Designing a nanobody against a YlbF family regulator

The starting design is a 115-residue nanobody lying across the helices of its target, a YlbF family regulator from a Bacillota bacterium. CDR1 covers a largely hydrophobic patch, CDR2 sets aromatic side chains against the neighbouring surface, and basic residues from all three loops face an acidic stretch. All structures and binding effects here are computed, and it would take experiments to confirm them.

Target sequence: MIKEKAAELAAAIKESEEYKGLQSARARVKLDPNASDLLDRLQLLQEKIIGLQQQGQAITQEVVEELRTLEGQMQLNLTLRHMVESQQKFEDLMDGVNQILAETLN

Starting nanobody: QLQLVESGGGLVQAGGSMRLSCAASRNIPFFRMGWHRQAPGKQRELVAKIWLGFPDYADSVKGRFTISRDNTKNTVYLQMNSLKVEDTAVYYCAAKETGASPPYWGQGTQVTVSS

Predicted starting complex, target first:
């Protein structure tokens, strides 16, 4: 019963405009070489920052400048701007779902 | 194990400005950072959030509030301009890692806007 209702909820989420919009935006990023390259570079930078943290080291000024550069390039890329906006809308949907569960089970 | 400490709250006149700070205990550049507020007798509400340099704002504060992040200090700011009495609340900093992790919360800082 509970797992069946959870599957029904997941299906409803997948039919939402927020979910479909995010999946479409992600597909567009994969078809845009400049957007894909920026995301790959962002992932590499994230791995570097995780490594620094595991070594107990603060982010260097070099890493901060690289991050600022990437964030600026992402904000100028219309495909990535749309993807980030779509991600935020989907997170708003999921926050709403989670809030209903938390309030109801209170 | 992320600690968030808010500061900068206090008393301010309507129409005035104030900047809140949220210092994080570790590197936060990929966290979804946000500010929420809770007025007496009301539910906590989102005020502003920022991810990867992309801010987003509640309609009630658009054009008046600005969220920003300084990754060298692991600090998130909320610049509040043109303050109104209805902005009076306890302001909480929140940080959310990717995935399903629950958010981290600060203890809050009081903002009081007098007429």
């Amino acid at each position: 019963m509970i797992k069946e209702k959870a599957a029904e909820l997941a299906a409803a989420i997948k039919e939402s405009e927020e979910y479909k919009g995010l999946q479409s935006a992600r597909a567009r990023v994969k078809l845009d070489p400049n957007a894909s390259d920026l995301l790959d570079r962002l992932q590499l930078l994230q791995e570097k920052i995780i490594g620094l943290q595991q070594q107990g080291q603060a982010i260097t000024q070099e890493v901060v400048e690289e991050l600022r550069t990437l964030e600026g390039q992402m904000q100028l890329n219309l495909t990535l701007r749309h993807m980030v906006e779509s991600q935020q809308k989907f997170e708003d949907l999921m926050d709403g779902v989670n809030q209903i569960l938390a309030e109801t089970l209170n | 194990q992320l600690q968030l400490v808010e500061s900068g709250g206090g008393l301010v006149q309507a129409g005035g400005s104030m900047r809140l700070s949220c210092a994080a205990s570790r590197n936060i550049p990929f966290f979804r950072m946000g500010w929420h507020r809770q007025a007496p007798g009301k539910q906590r509400e989102l005020v502003a959030k920022i991810w990867l340099g992309f801010p987003d704002y509640a309609d009630s504060v658009k054009g008046r509030f600005t969220i920003s992040r300084d990754n060298t200090k692991n600090t998130v700011y909320l610049q509040m301009n043109s303050l109104k009495v209805e902005d009076t609340a306890v302001y909480y900093c929140a940080a959310k890692e990717t995935g399903a992790s629950p958010p981290y919360w600060g203890q809050g800082t009081q903002v009081t806007v007098s007429s």

Residues are numbered sequentially along each chain, without an antibody numbering scheme.

Round 1. Binder P29 touches target I49, I59 and L67, binder F30 touches target L42, Q46, I49 and L67, and binder D56 sits near target D92. Do P29I, F30I and D56Y together improve complementarity? No, predicted binding is about the same, and the starting design remains the running best. I29 meets target I59 and L67, I30 meets target I49 and I50, and Y56 rests on target Q88 and K89. Gains and losses may be cancelling.

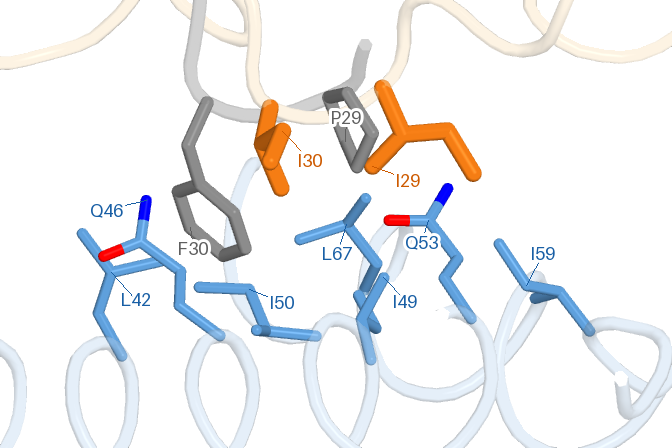
F30I and P29I, with old side chains gray, new ones orange, and target residues including I49, I59 and L67 blue. The close-ups each come from a single predicted structure, whose polar contacts are dashed; a bond that most other predictions lack is treated as absent in the text.

Round 2. In CDR2, binder W51 lies against target V84 and Q87. Would W51L make a stronger or a weaker candidate? Neither; it seems equivalent in the prediction, and W51 stays. Leucine keeps target V84 and trades Q87 for Q88, suggesting that a smaller hydrophobic side chain can serve here.

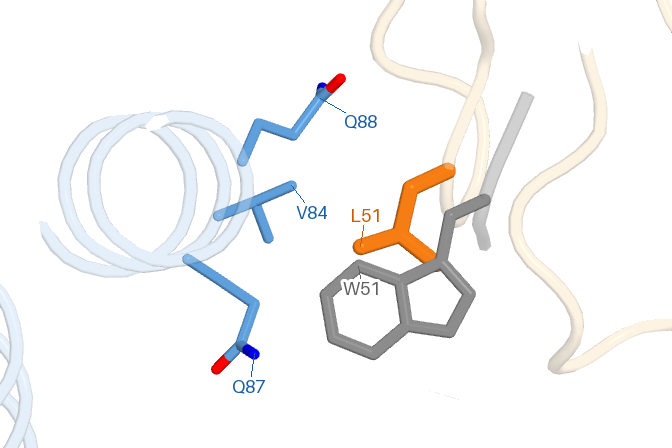
W51L beside target V84, Q87 and Q88.

Round 3. Binder F30 covers the hydrophobic patch, binder L52 touches target L42, and the backbone of binder G53 hydrogen-bonds to target Q75. Are F30I, L52E and G53A predicted to strengthen or weaken binding? To weaken it greatly, so all are dropped. The variant cannot be placed reliably on the target, leaving no contacts to interpret. A charge beside hydrophobic surface or the loss of glycine's backbone freedom could be responsible, but neither is tested alone.

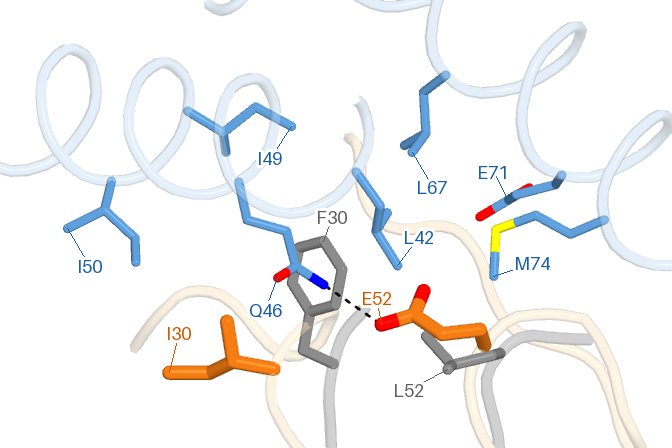
L52E and F30I with target residues including L42, I49, E71 and M74.

Round 4. Binder D56 in CDR2 holds its negative charge close to that of target D92. What's the verdict on D56Y alone? Favourable: predicted binding improves, and this becomes the running best. Y56 lies against target Q88 and D92 and hydrogen-bonds to the latter. The gain probably comes from replacing charge repulsion with a neutral hydrogen-bond donor.

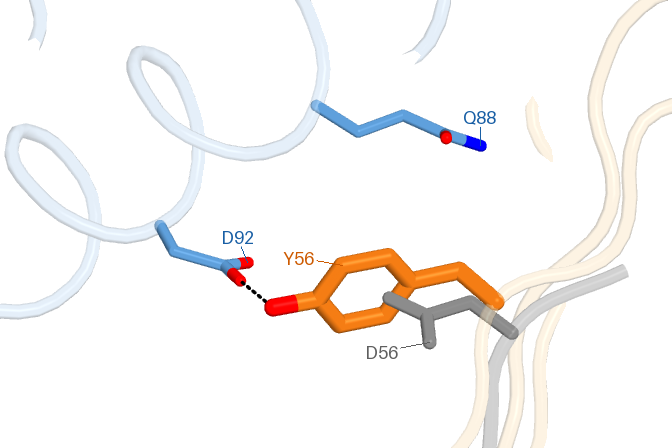
D56Y beside target Q88 and D92.

Round 5. Binder F31 in CDR1 makes no lasting contact with the target. Does F31W give tighter, looser or the same binding? About the same, as modelled, so F31 stays. Tryptophan finds no steady partner either, which likely explains why the larger ring adds nothing.

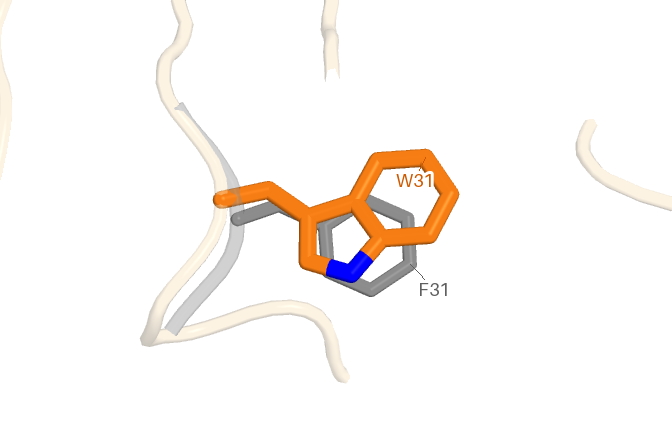
F31W, with no target residue near enough to draw.

Round 6. In the running best, binder P29 in CDR1 rests on target I49. Does P29I alone improve the fit? No, predicted binding worsens, and proline stays. I29 touches target I49 and L67, but binder N27 loses target I59 and binder F30 loses target L67. Proline's rigid ring may hold the loop in a shape that positions its neighbours.

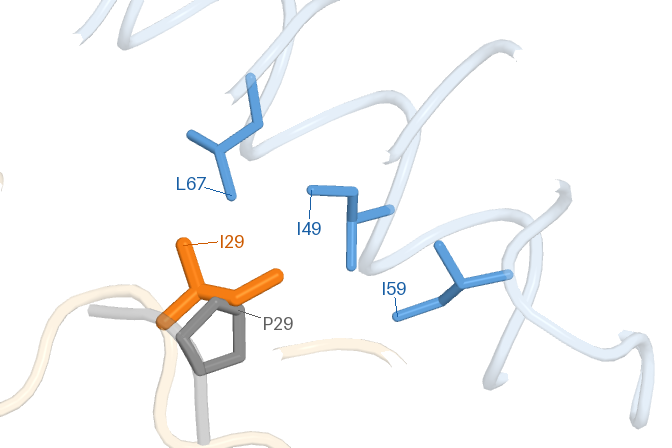
P29I beside target I49, I59 and L67.

Round 7. Binder F30 touches target L42, Q46, I49 and L67, binder Y56 engages target Q88 and D92, and binder G99 in CDR3 only grazes target E91 and D95. Would F30I, Y56R and G99Y make a stronger or a weaker candidate? Stronger, the prediction suggests, and all three enter the running best. I30 keeps only target Q46, while R56 retains target Q88 and forms a salt bridge with D92. Y99 reaches target L22, Q87, F90 and E91 and hydrogen-bonds to target R26. Charge pairing and wider CDR3 coverage are plausible contributors, though no single edit can take the credit.

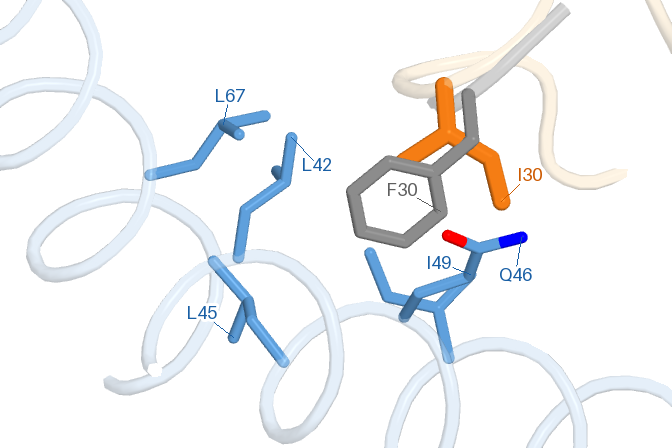
F30I among target L42, L45, Q46, I49 and L67.

Round 8. Binder P29 now sits against target I49 and L67. Is P29G predicted to strengthen or weaken binding? To weaken it, so it is set aside. Glycine merely brushes target L67 and E71, and binder N27 loses its hydrogen bonds to target Q53 and Q57. Less hydrophobic surface and a more flexible loop probably both matter.

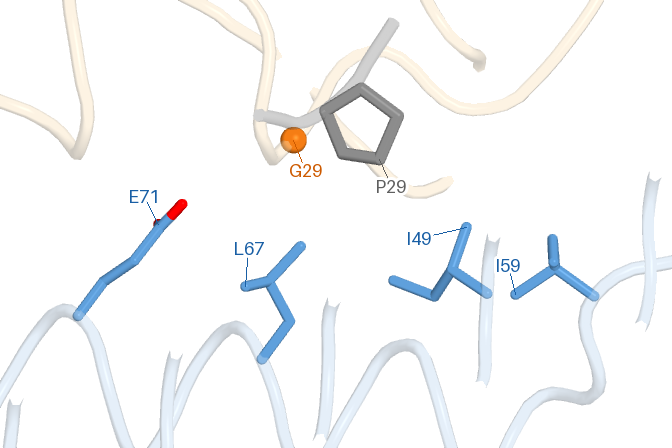
P29G with target I49, I59, L67 and E71.

Round 9. Binder K96 in CDR3 forms salt bridges with target E91 and D95. What's the verdict on K96S? Unfavourable, with weaker predicted binding, and lysine stays. Serine makes no stable contact with the target. This acidic site appears to need lysine's reach and positive charge.

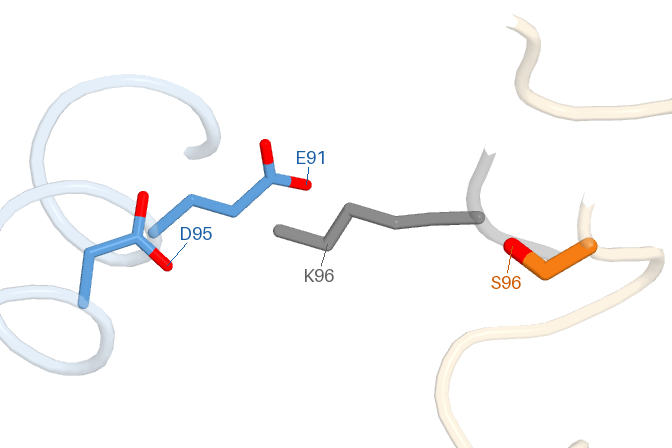
K96S facing target E91 and D95.

Round 10. Binder I30 touches target Q46, binder P55 skims target Q88, and binder Y99 spans target L22, R26, Q87, F90 and E91. Do I30S, P55N and Y99R give tighter, looser or the same binding? Looser, by prediction, and none is kept. S30 and N55 make much the same contacts as before. R99 hydrogen-bonds to target Q87 but loses L22 and F90 and brings positive charge near target R26. That repulsion is a plausible cause, although the other edits may contribute.

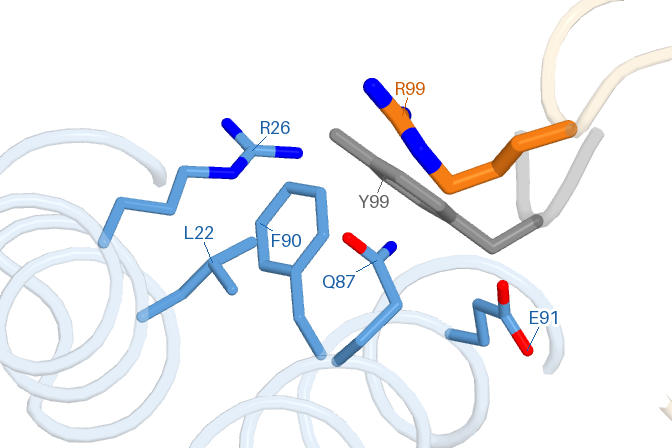
Y99R among target L22, R26, Q87, F90 and E91.

Round 11. Binder P29 contacts target I49 and L67, and valine is a hydrophobic residue of similar size. Does P29V improve complementarity? No, computed binding worsens, so proline remains. Valine keeps the same partners, yet binder R26 loses target Q53 and binder N27 loses its bond to the target Q57 backbone. This again points to loop shape as proline's likely contribution.

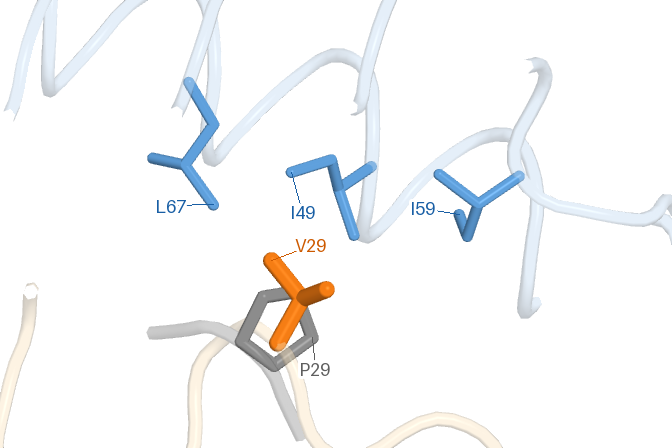
P29V beside target I49, I59 and L67.

Round 12. Binder F54 in CDR2 nestles among target M74, Q75, R81 and V84, with a backbone hydrogen bond to Q88. Would F54S be a stronger or a weaker candidate? Weaker, it seems from the prediction, and F54 stays. Serine keeps the backbone bond and also hydrogen-bonds to target Q88 through its side chain, but the ring's packing is gone. The polar contact apparently cannot replace that buried surface.

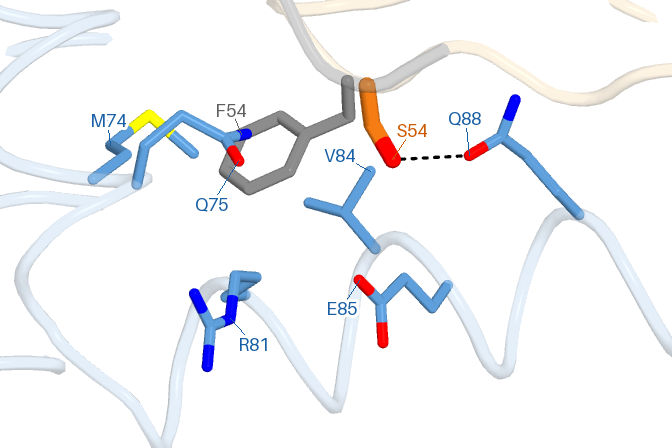
F54S with target residues including M74, R81, V84 and Q88.

Round 13. In CDR1, binder R26 leans on target Q53, binder P29 on target I49 and L67, and binder R32 hydrogen-bonds to target Q87. Are R26Y, P29Y and R32K predicted to strengthen or weaken binding? To weaken it greatly, and all are discarded. Y26 keeps target Q53, Y29 meets target L42, L67 and E71, and K32 pairs with target E91, while binder N27 loses its hydrogen bonds to target Q53 and Q57. A disturbed loop would fit the earlier proline replacements, but the three effects cannot be separated.

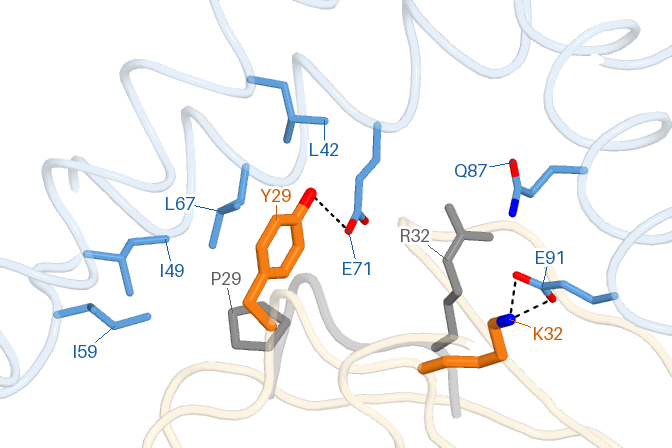
P29Y and R32K with target residues including L42, L67, E71, Q87 and E91.

Round 14. Binder K49 in CDR2 forms salt bridges with target E91 and D92 and hydrogen-bonds to the target Q88 backbone. What's the verdict on K49R? Favourable: modelled binding improves, giving a new running best. Arginine gives up target Q88 but pairs with D95 as well as E91 and D92, and binder R32 regains a salt bridge to target E91. The broad guanidinium group probably spans this acidic cluster better than lysine's amine.

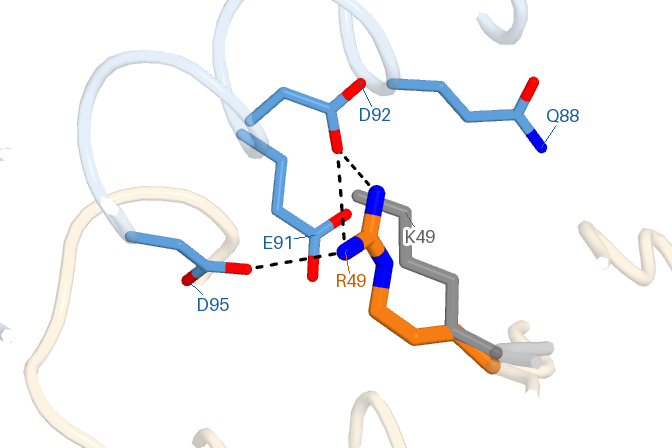
K49R facing target Q88, E91, D92 and D95.

Round 15. Binder P29 still rests on target I49 and L67. Does P29E give tighter, looser or the same binding? Looser, as computed, so proline is retained. Glutamate touches target I59 and L67 but leaves I49, and binder N27 loses backbone-mediated bonds with target Q53 and Q57. Loss of the ring probably unsettles the loop, and a charge is likely a poor match for this nonpolar patch.

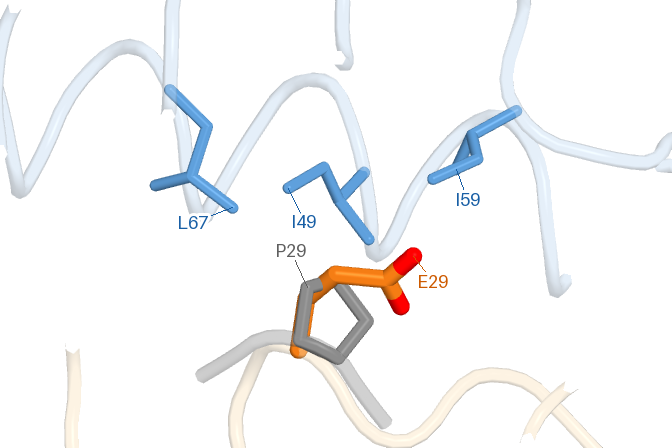
P29E beside target I49, I59 and L67.

Round 16. Binder Y99 lies against target L22, Q87, F90 and E91 and hydrogen-bonds to target R26. Does Y99W improve complementarity? No, predicted binding worsens, and tyrosine stays. Tryptophan keeps target F90 and E91 and reaches M94, but loses L22, R26 and Q87. Binder R32 also loses its bond to target Q87. The bulkier ring may not fit where tyrosine sits.

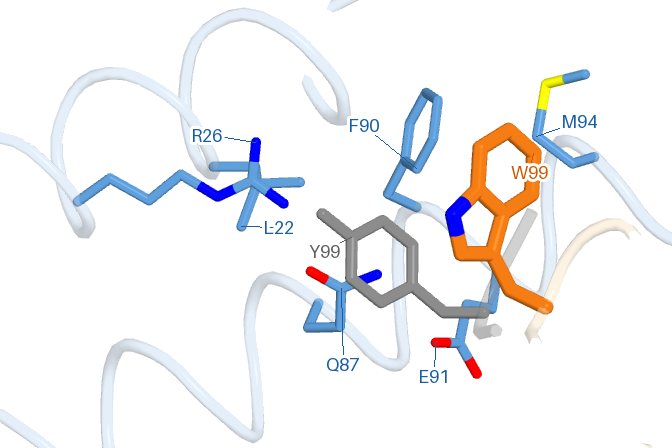
Y99W among target L22, R26, Q87, F90, E91 and M94.

Round 17. Binder Y99 still links target L22 and R26 with Q87, F90 and E91. Would Y99S be a stronger or a weaker candidate? Neither; predicted binding seems equivalent, and the running best keeps tyrosine. Serine touches target F90 and E91 and hydrogen-bonds to E91, while binder A100 gains target M94. These contacts may offset the lost ring, so an aromatic residue does not appear essential here.

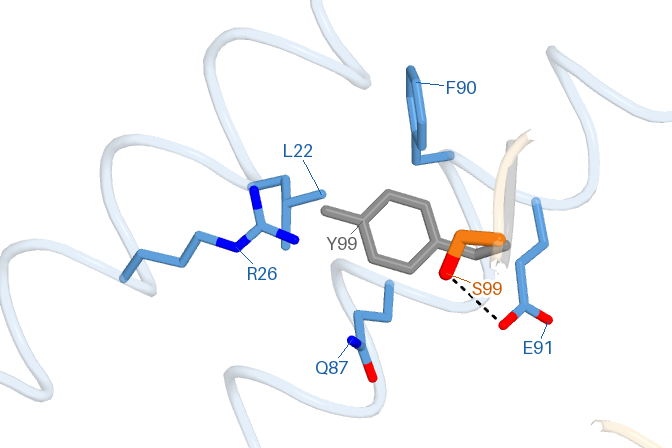
Y99S among target L22, R26, Q87, F90 and E91.

Round 18. In CDR2, binder L52 touches target L42, E71 and M74, binder F54 touches target M74, Q75 and V84, and binder R56 rests on target Q88 and pairs with D92. Are L52I, F54W and R56L predicted to strengthen or weaken binding? To weaken it, and none is carried forward. I52 loses target L42, W54 adds target R81, and L56 keeps target Q88 without the salt bridge. The lost charge pair and packing may outweigh the larger ring, though no edit is isolated.

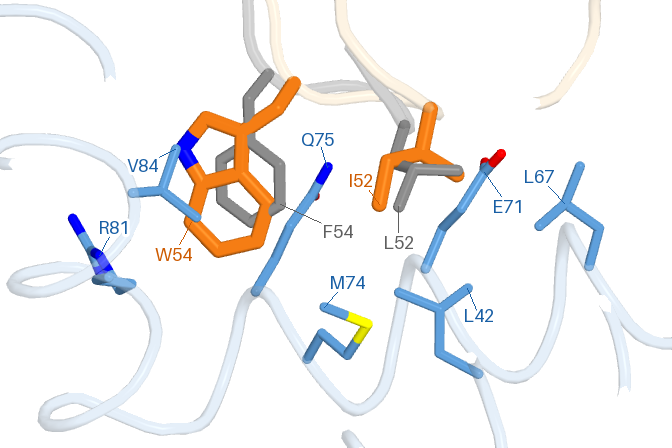
F54W and L52I with target residues including L42, M74, Q75, R81 and V84.

The overall best is the design from round 14, carrying F30I, K49R, D56R (by way of tyrosine) and G99Y. It is predicted to bind far better than the start, and its interface is modelled with confidence.

Final nanobody: QLQLVESGGGLVQAGGSMRLSCAASRNIPIFRMGWHRQAPGKQRELVARIWLGFPRYADSVKGRFTISRDNTKNTVYLQMNSLKVEDTAVYYCAAKETYASPPYWGQGTQVTVSS

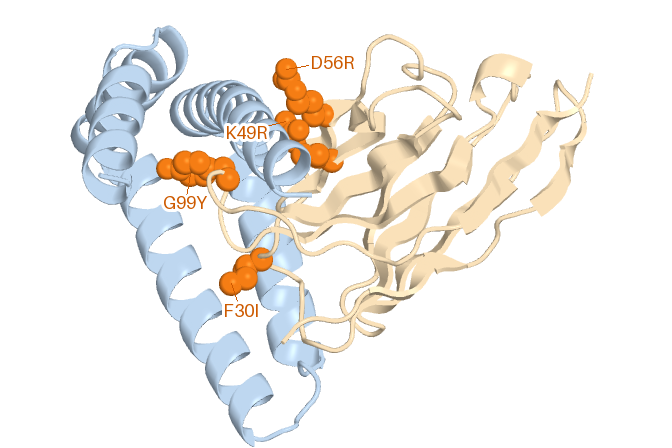
The whole final complex, with the target pale blue, the binder pale orange and side chains that differ from the start as orange spheres.

The predictions favour long, positively charged side chains facing target E91, D92 and D95, supplied by binder R32, R49, R56 and K96. Single edits support arginine over lysine at 49 and lysine over serine at 96. At binder position 56, even neutral tyrosine is preferred to aspartate.

On the more hydrophobic surface, they favour proline at binder position 29, against target I49 and L67, where it probably positions binder N27 for hydrogen bonding. Binder W51, L52 and F54 cover target L42, M74 and V84, while the binder G53 backbone bonds to target Q75. Leucine appears acceptable at binder position 51, as does either tyrosine or serine at 99.

The binder changes to avoid, on these predictions, are replacing P29, shrinking F54 or K96 to serine, putting tryptophan at 99, and returning an acid to 56. Glutamate at 52 and arginine at 99 are also suspect, though each is seen only alongside other edits.